# An antibody Fv against a PilZ domain-containing protein

The target is a PilZ domain-containing protein: MLASRTSATTSNPWAEAAYAVPLRVDRSRAPLYRLANVGHEPLEGLTFSLLGSGVMNTGTPRRLDVGATLEVTIRGEDLARRSVLVVRWFRPTGEEYLWRVSF

The starting Fv, numbered sequentially along each chain: VH: EVQLVESGGGVVQPGRSLRLSCAASGFKYEEQNGHWVRQAPGKGLEWVAVITAFLDLEYYADSVKGRFTISRDNSKSTLYLQMNNLRAEDTAVYYCARQPLKELEEIELIKRYLDYWGQGTLVTVSS VL: QSVLTQPPSVSAAPGQKVTISCSGSSSLVILFRVSWYQQLPGTAPKLLIYDKSNRPSGIPDRFSGSKSGTSATLGITGLQTGDEADYYCGTLERFQYRFVFGGGTKLTVL

Folding the sequences together gives this model.
Amino acid sequence: MLASRTSATTSNPWAEAAYAVPLRVDRSRAPLYRLANVGHEPLEGLTFSLLGSGVMNTGTPRRLDVGATLEVTIRGEDLARRSVLVVRWFRPTGEEYLWRVSF
Amino acid sequence: EVQLVESGGGVVQPGRSLRLSCAASGFKYEEQNGHWVRQAPGKGLEWVAVITAFLDLEYYADSVKGRFTISRDNSKSTLYLQMNNLRAEDTAVYYCARQPLKELEEIELIKRYLDYWGQGTLVTVSS
Amino acid sequence: QSVLTQPPSVSAAPGQKVTISCSGSSSLVILFRVSWYQQLPGTAPKLLIYDKSNRPSGIPDRFSGSKSGTSATLGITGLQTGDEADYYCGTLERFQYRFVFGGGTKLTVL
Repeated sequence: MLASRTSATTSNPWAEAAYAVPLRVDRSRAPLYRLANVGHEPLEGLTFSLLGSGVMNTGTPRRLDVGATLEVTIRGEDLARRSVLVVRWFRPTGEEYLWRVSF
Repeated sequence: EVQLVESGGGVVQPGRSLRLSCAASGFKYEEQNGHWVRQAPGKGLEWVAVITAFLDLEYYADSVKGRFTISRDNSKSTLYLQMNNLRAEDTAVYYCARQPLKELEEIELIKRYLDYWGQGTLVTVSS
Repeated sequence: QSVLTQPPSVSAAPGQKVTISCSGSSSLVILFRVSWYQQLPGTAPKLLIYDKSNRPSGIPDRFSGSKSGTSATLGITGLQTGDEADYYCGTLERFQYRFVFGGGTKLTVL
């Protein structure tokens, strides 16, 4: 991790721990989108929801090991303006996170 | 100060309907998950339903699925439980409870506990 | 059904220590942060312990939470007559929104 990504470790006095999004999205081969686990632990129950317009192939919740990738196909007109991808996962400790990803 | 106040309980005959309300102050339901939990006389706690802050997803206990509907009205900061086709075994004190959700910079963290509870409203289903 | 299991009752004298266990299927308890709720007679439940061992403001430190294997444990030291209540463990089922409670434990202070 480079200095330019040094954390926005929040100074929020209510935060229990700093946690950075452990996923990176590769959009360069649309309509095929690749997500990689760039964190330090596996992600459990990884699922996707497409809000707005467009069509996505769906799958069952998946475990994504460190360094592993997965791909989803999302088709639609003007996805960046009309749609949001919601990525949900659980940490091994059971904590649930939601991430709204723009196209 | 967070406060939850239930209302709408009463005595009803089997097969009838009742709507419970839970007025919230000190937080917004669009920012937190809302739960209903019930307790039959002399019994333990039984989780009933949840509506999530994100996407308004609804989940129900098997014992009430298809008969009960959870909803919320964000303009009134109020959580609802519509109970249809009531049965004697639905007799209980009904509590609303809050499951906190914390927004971090890019993500939302869902906490795994119910931090505030109302004082409850009694529903009695009898002939 | 996959339910959190608690002893139905425990008792001890004032000033003593008591523990209350909460166990379930291994995957339900091992990775979850169990919470504990106190229900005094005639009142609503109140959060007592969250995320396994944390106390909300206003809860005295004689209440403690811990985990041993697949069981969660609530410890109460220096028992007072005002601690007489029902105690419930609870958690979300792993990777789901569905909340579950143990059957409850009645604490009697003799």

All structures and binding outcomes described here are computed predictions, not measurements.

## The heavy-chain loops

VH Leu109, in CDR-H3, rests against target Glu95 and Tyr97. With a glutamate so near, what does L109R do?

Result: The change is predicted to be severely damaging, and the starting design remains the parent sequence. No reliable binding pose emerges. Arginine may be too long or too polar for this spot, despite the neighboring negative charge.

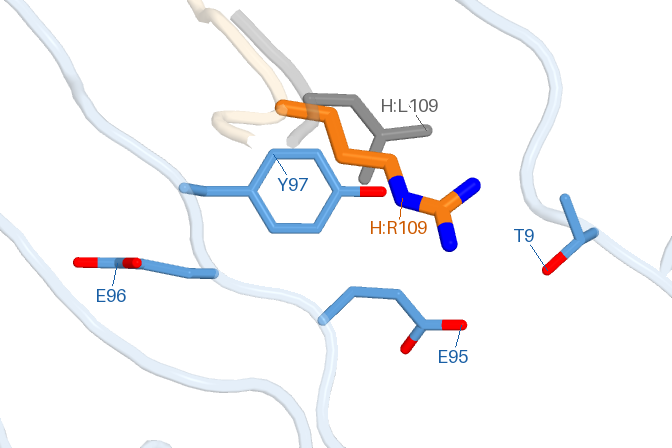
VH L109R near target Glu95, Glu96 and Tyr97, with the old side chain gray, the new one orange and target residues blue. Only one of the repeated predictions is pictured each time, with dashes for its possible hydrogen bonds; only those that persist from model to model count as bonds in the text.

VH Leu57, in CDR-H2, has no consistent contact with the target. Does L57K make a difference?

Result: The variant ranks higher and becomes the parent sequence. Lys57 hydrogen-bonds to target Ser49, and the Fv shifts, forming salt bridges from VH Arg112 to target Glu96 and from VL Arg94 to target Glu44, while VL Tyr97 leaves target Glu96. The gain may reflect this rearrangement as much as the lysine's own bond.

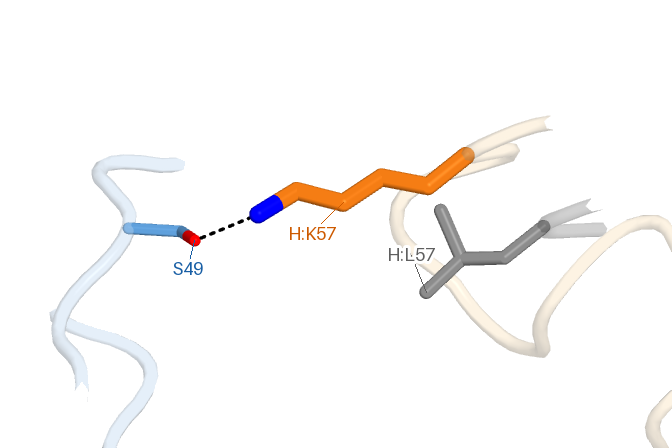
VH L57K beside target Ser49.

VH Ile110, in CDR-H3, forms a backbone-to-backbone hydrogen bond with target Glu96 and packs against that residue and target Leu98. How does I110P fare?

Result: Proline is computed to be highly unfavorable, leaving no dependable pose. It lacks an amide hydrogen and constrains the backbone, so it probably disrupts pairing with the target strand.

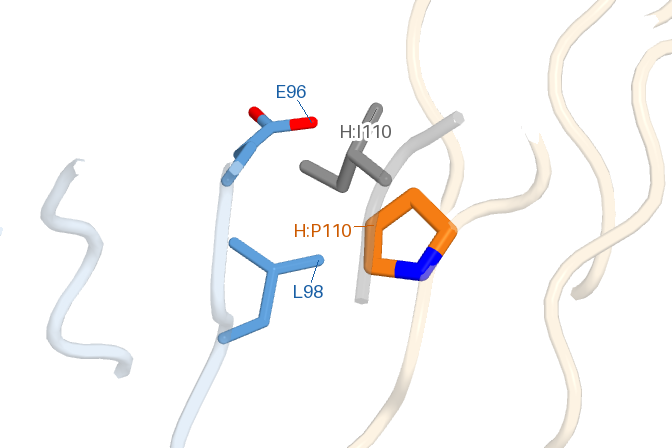
VH I110P with target Glu96 and Leu98.

## Light-chain positions and charged contacts

VL Asn54, in CDR-L2, makes no lasting contact with the target. What follows from adding a charge with N54K?

Result: The change is predicted to be harmless but brings no gain, so it is not kept. Lysine also finds no stable partner, which suggests that the position lies outside the interface.

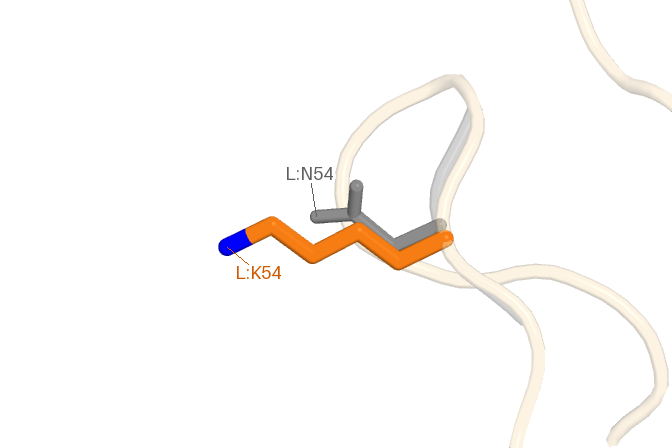
VL N54K, with the old binder laid onto the new pose and no target residue close enough to draw.

VL Arg33, in CDR-L1, forms a salt bridge with target Glu95 and a hydrogen bond to the backbone of target Thr93. How does R33K compare?

Result: Lysine is predicted to be tolerated, and the parent sequence stands. The salt bridge survives, the Thr93 bond goes, and other contacts reshuffle as the pose shifts. Either positive side chain seems able to serve Glu95.

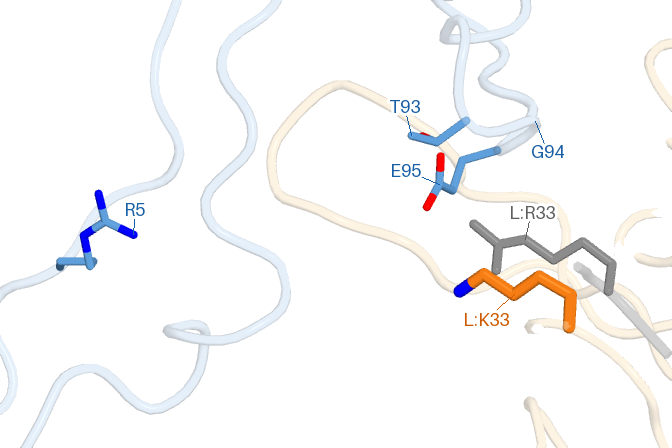
VL R33K near target Thr93, Gly94 and Glu95.

VH Arg112, in CDR-H3, pairs its charge with target Glu96. What happens with R112S?

Result: The variant ranks about level with the parent sequence and is set aside. Serine has no regular target contact, but in the shifted pose VH Lys111 gains a salt bridge to target Glu16. That may compensate, or the Arg112 bridge may simply contribute little.

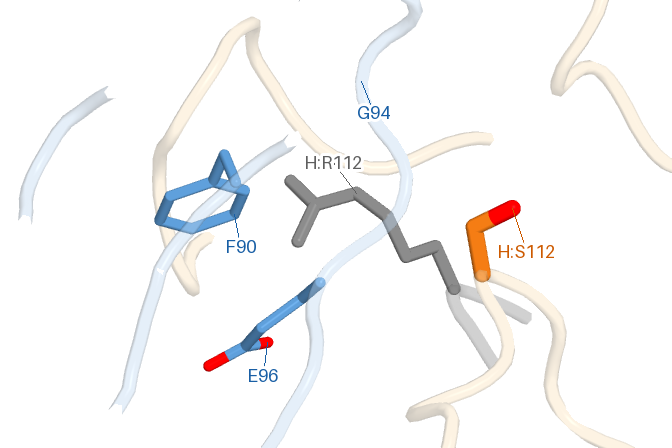
VH R112S near target Phe90, Gly94 and Glu96.

## Nonpolar contacts and the CDR-L2 margin

VH Phe54, in CDR-H2, lies against target Leu98 and Arg100. What is the effect of F54G, which removes the side chain?

Result: The change is computed to be unfavorable and is dropped. Glycine only grazes target Leu51 and Arg100, and the pose moves, breaking the bridge from VL Arg94 to target Glu44. Lost nonpolar packing is a likely cause, though added loop flexibility could contribute.

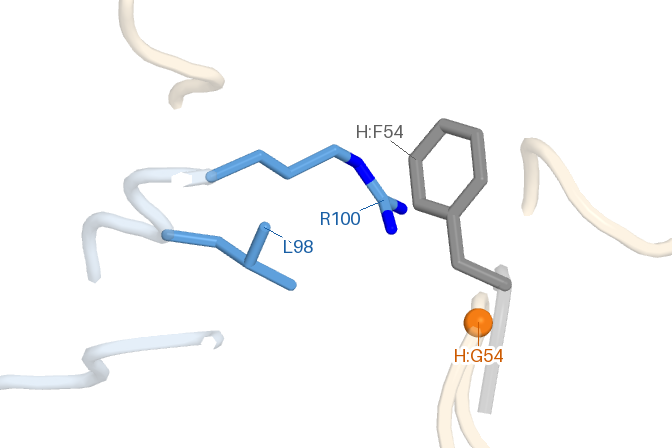
VH F54G with target Leu98 and Arg100.

VL Phe95, in CDR-L3, nestles against target Glu44, Gly45 and Phe90. How does the Fv respond to F95S?

Result: This variant ranks far lower. Serine makes no sustained contact, the pose shifts, and VH Arg112 loses target Glu96. Since that bridge was dispensable in R112S, the missing ring is the likelier explanation: a small polar group cannot cover the same surface.

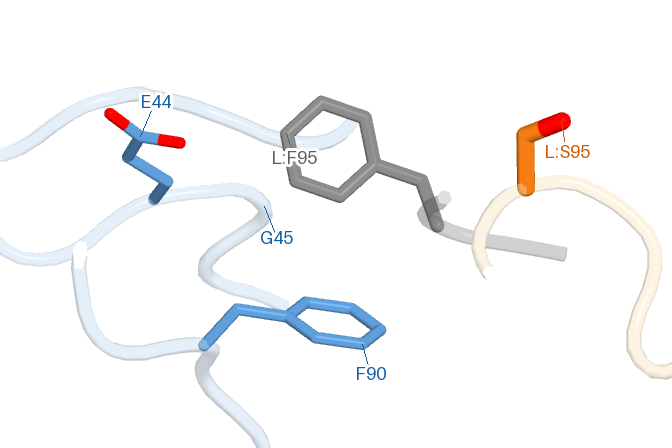
VL F95S with target Glu44, Gly45 and Phe90.

VH Ile110 holds its backbone bond to target Glu96 and packs on Glu96 and Leu98. What does an aromatic ring do here, in I110Y?

Result: Tyrosine is predicted to be very harmful, and no convincing complex forms. Unlike proline it retains the amide hydrogen, so backbone chemistry alone seems insufficient. The side chain probably has to fit as well.

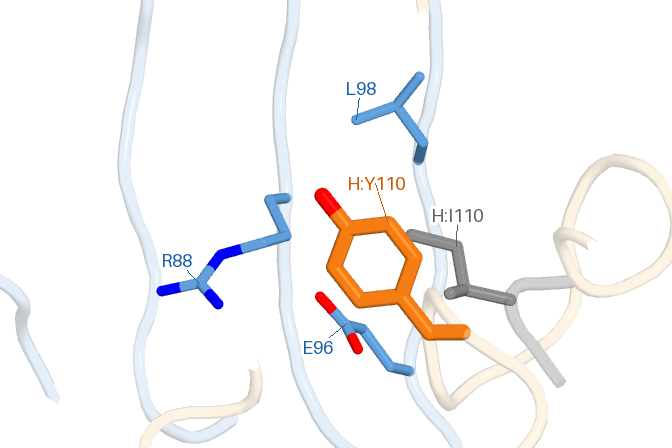
VH I110Y near target Arg88, Glu96 and Leu98, with the variant laid onto the earlier design's pose.

Next door, VH Leu109 contacts target Glu95 and Tyr97 in the starting model. What comes of L109F, which keeps the position nonpolar?

Result: Phenylalanine is computed to be strongly unfavorable, with no trustworthy pose. As both arginine and phenylalanine fare badly, size or shape appears to matter beyond hydrophobicity.

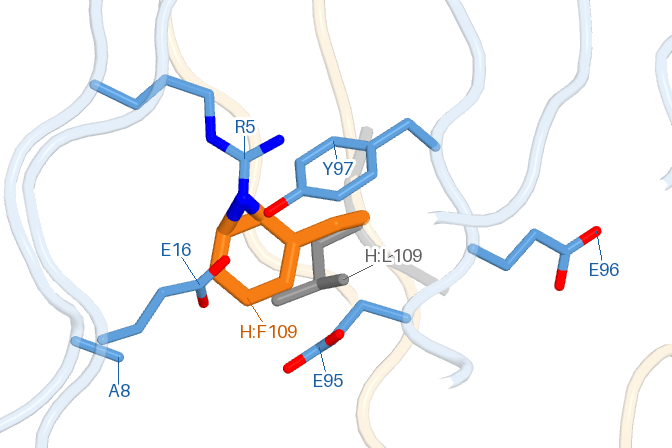
VH L109F near target Glu16, Glu95, Glu96 and Tyr97.

Back at VH Ile110, against target Glu96 and Leu98, what does I110W bring?

Result: The variant ranks far below the parent sequence, and its placement on the target is uncertain. Together with tyrosine, this suggests that a bulky ring cannot be accommodated while the two backbones stay paired.

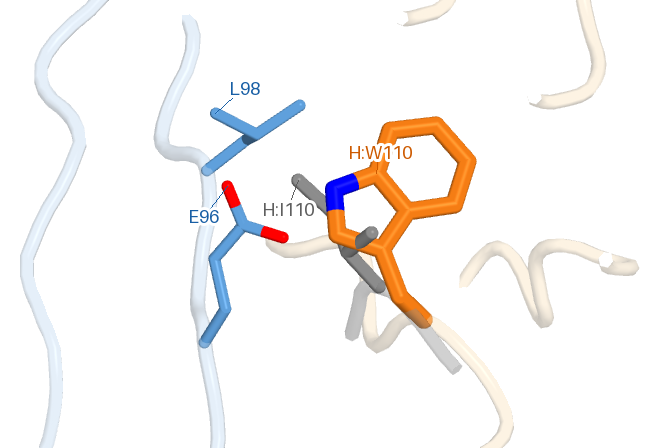
VH I110W with target Glu96 and Leu98.

VL Asn54 still has no regular partner on the target. Does the slightly longer amide of N54Q alter anything?

Result: Glutamine is predicted to be tolerated, without benefit, and is not carried forward. Like lysine, it makes no persistent contact, consistent with a position that has little influence.

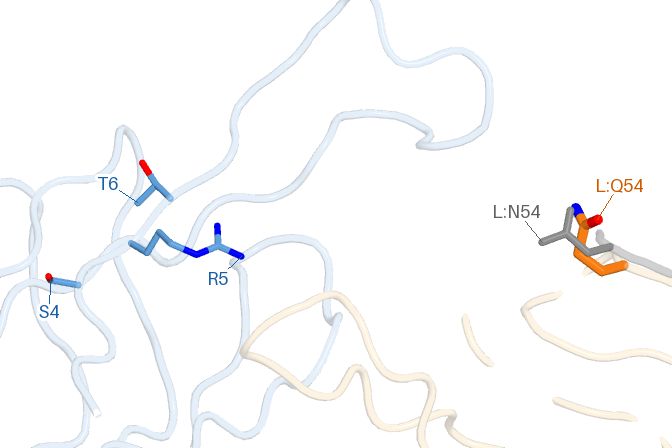
VL N54Q near target Ser4, Arg5 and Thr6.

## CDR-H3 and its neighbors along the target strand

VH Ile107, in CDR-H3, sits among target Tyr19, Tyr97 and Trp99. How does the smaller, more polar threonine of I107T fare?

Result: The variant ranks about the same, so isoleucine stays. Thr107 packs on target Leu98 and Trp99, and the shifted pose trades several polar contacts for others. The full bulk of isoleucine appears unnecessary.

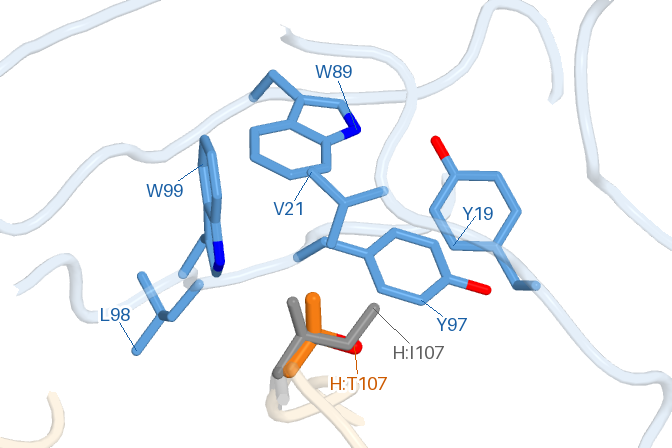
VH I107T among target Tyr19, Trp89, Tyr97, Leu98 and Trp99.

VH Ile107 has the same aromatic neighbors when I107V shortens it by one carbon. What is the outcome?

Result: Valine is predicted to be advantageous and joins VH Lys57 in the parent sequence. It packs against target Trp89, Tyr97 and Trp99. The pose adjusts, so that VH Lys111 forms a salt bridge with target Glu16 and VH Arg112 touches target Phe90. Valine resembles threonine in shape but has a methyl in place of the hydroxyl, so this aromatic patch may prefer a side chain that is both compact and nonpolar.

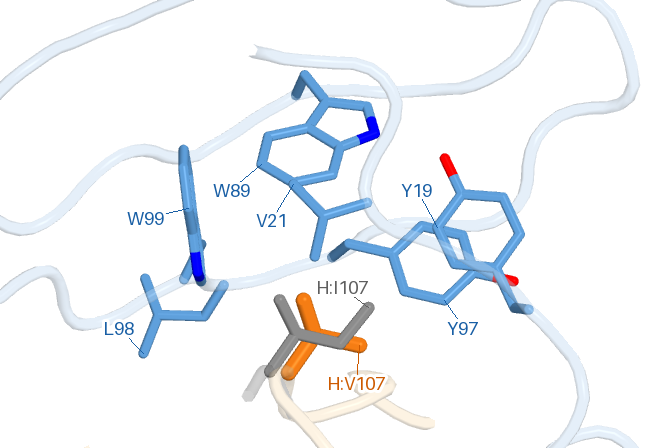
VH I107V among target Tyr19, Trp89, Tyr97 and Trp99.

In this parent sequence, VH Leu109 touches target Glu16 as well as Glu95 and Tyr97. With two glutamates beside it, how does L109R behave now?

Result: Arginine is again predicted to be severely damaging. This time a pose is obtained, but Arg109 packs only on Tyr97 and forms no salt bridge. VH Lys57 loses target Ser49 and VH Lys111 loses target Glu16, and the contacts gained elsewhere apparently do not compensate. Nearby opposite charges seem little help when a side chain fits poorly.

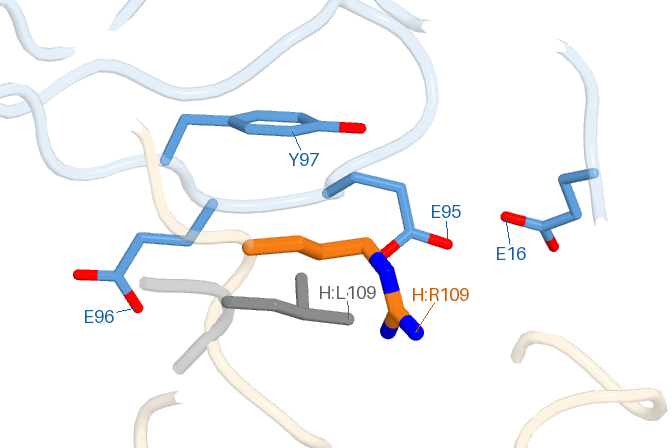
VH L109R with target Glu16, Glu95, Glu96 and Tyr97.

VH Phe54 continues to cover target Leu98 and Arg100. What happens when F54L makes it aliphatic?

Result: Leucine is predicted to be harmless, though no improvement, and phenylalanine is retained. Leu54 keeps only the Arg100 contact. Among other adjustments, VH Lys57 loses its hydrogen bond and VL Tyr97 regains target Glu96. Read alongside glycine, this suggests that the position needs some nonpolar bulk but not necessarily a ring.

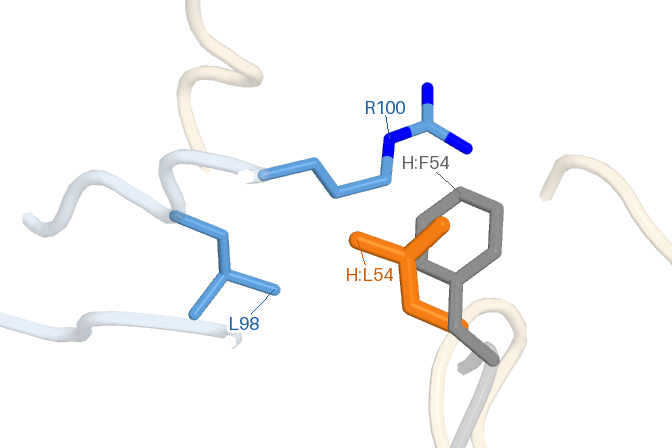
VH F54L with target Leu98 and Arg100.

VH Leu104, earlier in CDR-H3, leans on target Glu16. What does L104N, similar in size but polar, do?

Result: The variant ranks far lower and yields no credible pose. The modest contact with Glu16 does not explain so large an effect. Leucine might also help to hold the long loop in shape.

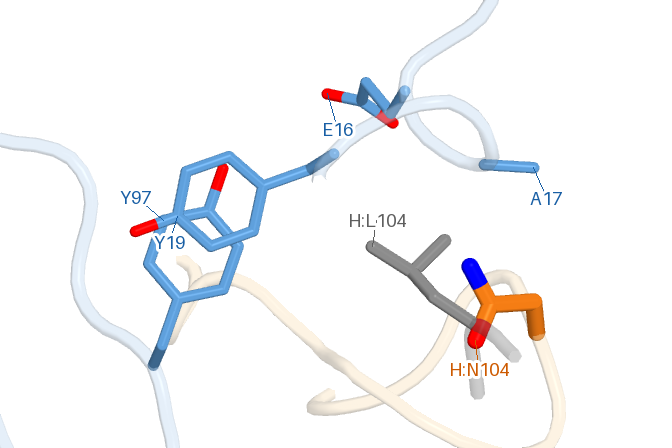
VH L104N near target Glu16, Ala17, Tyr19 and Tyr97, with the variant laid onto the earlier design's pose.

VH Glu108, in CDR-H3, makes a backbone-to-backbone hydrogen bond with target Leu98 and a salt bridge with target Arg100. How does E108Y turn out?

Result: Tyrosine is predicted to be helpful and is carried forward. The backbone bond persists and Tyr108 now packs on Leu98, while the salt bridge disappears. VH Arg112 also leaves target Phe90, and VL Phe95 loses a backbone hydrogen bond to target Arg88. Covering the leucine plausibly outweighs an ion pair that must compete with water.

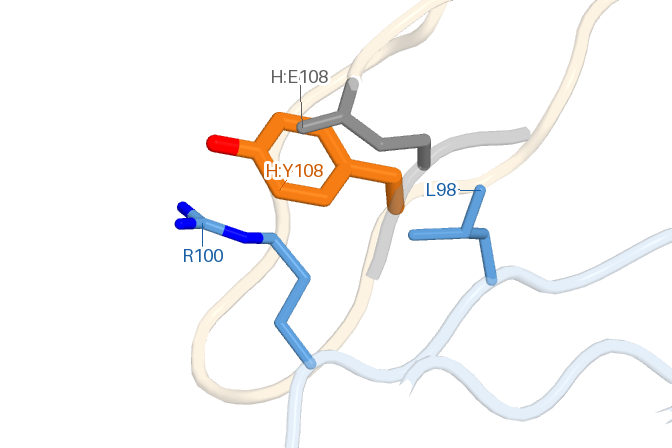
VH E108Y with target Leu98 and Arg100.

## The whole interface

The best design combines VH L57K/I107V/E108Y. It ranks far higher than the starting Fv, and its interface is predicted with confidence.

Its sequence is: VH: EVQLVESGGGVVQPGRSLRLSCAASGFKYEEQNGHWVRQAPGKGLEWVAVITAFLDKEYYADSVKGRFTISRDNSKSTLYLQMNNLRAEDTAVYYCARQPLKELEEVYLIKRYLDYWGQGTLVTVSS VL: QSVLTQPPSVSAAPGQKVTISCSGSSSLVILFRVSWYQQLPGTAPKLLIYDKSNRPSGIPDRFSGSKSGTSATLGITGLQTGDEADYYCGTLERFQYRFVFGGGTKLTVL

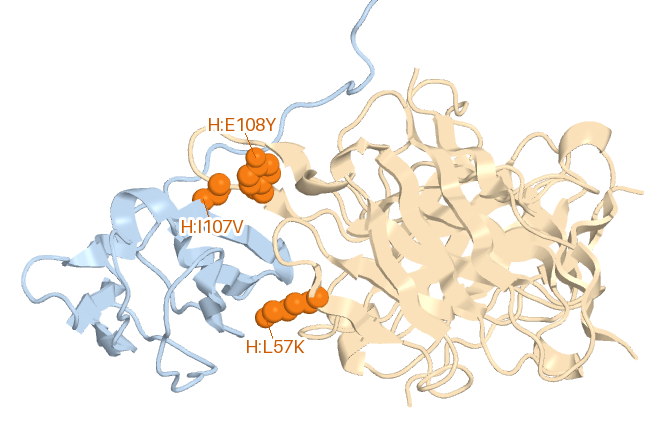
The whole final complex, with the target pale blue, the binder pale orange and the side chains that differ from the start as orange spheres.

What does this target want from a binder? Above all, the predictions favor a CDR-H3 that pairs with the target strand, through backbone hydrogen bonds from VH 108 to target Leu98 and from VH 110 to target Glu96. Along that stretch they favor a compact, nonpolar valine at VH 107 against target Tyr97 and Trp99, tyrosine at VH 108 over target Leu98, and the original leucine and isoleucine at VH 109 and 110.

Around this core, they favor leucine at VH 104, a sizable nonpolar residue at VH 54 near target Leu98 and Arg100, phenylalanine at VL 95 against target Glu44, Gly45 and Phe90, and lysine at VH 57 within reach of target Ser49. Positive binder residues meet target Glu16, Glu44, Glu95 and Glu96, but these pairings look more flexible: VL 33 accepts lysine and VH 112 accepts serine. VL 54 appears indifferent to the changes tried.

The predictions argue against arginine or phenylalanine at VH 109, proline or large aromatic rings at VH 110, and asparagine at VH 104, as well as glycine at VH 54 or serine at VL 95. In these models, backbone pairing and well-fitted nonpolar side chains count for more than the individual salt bridges tested.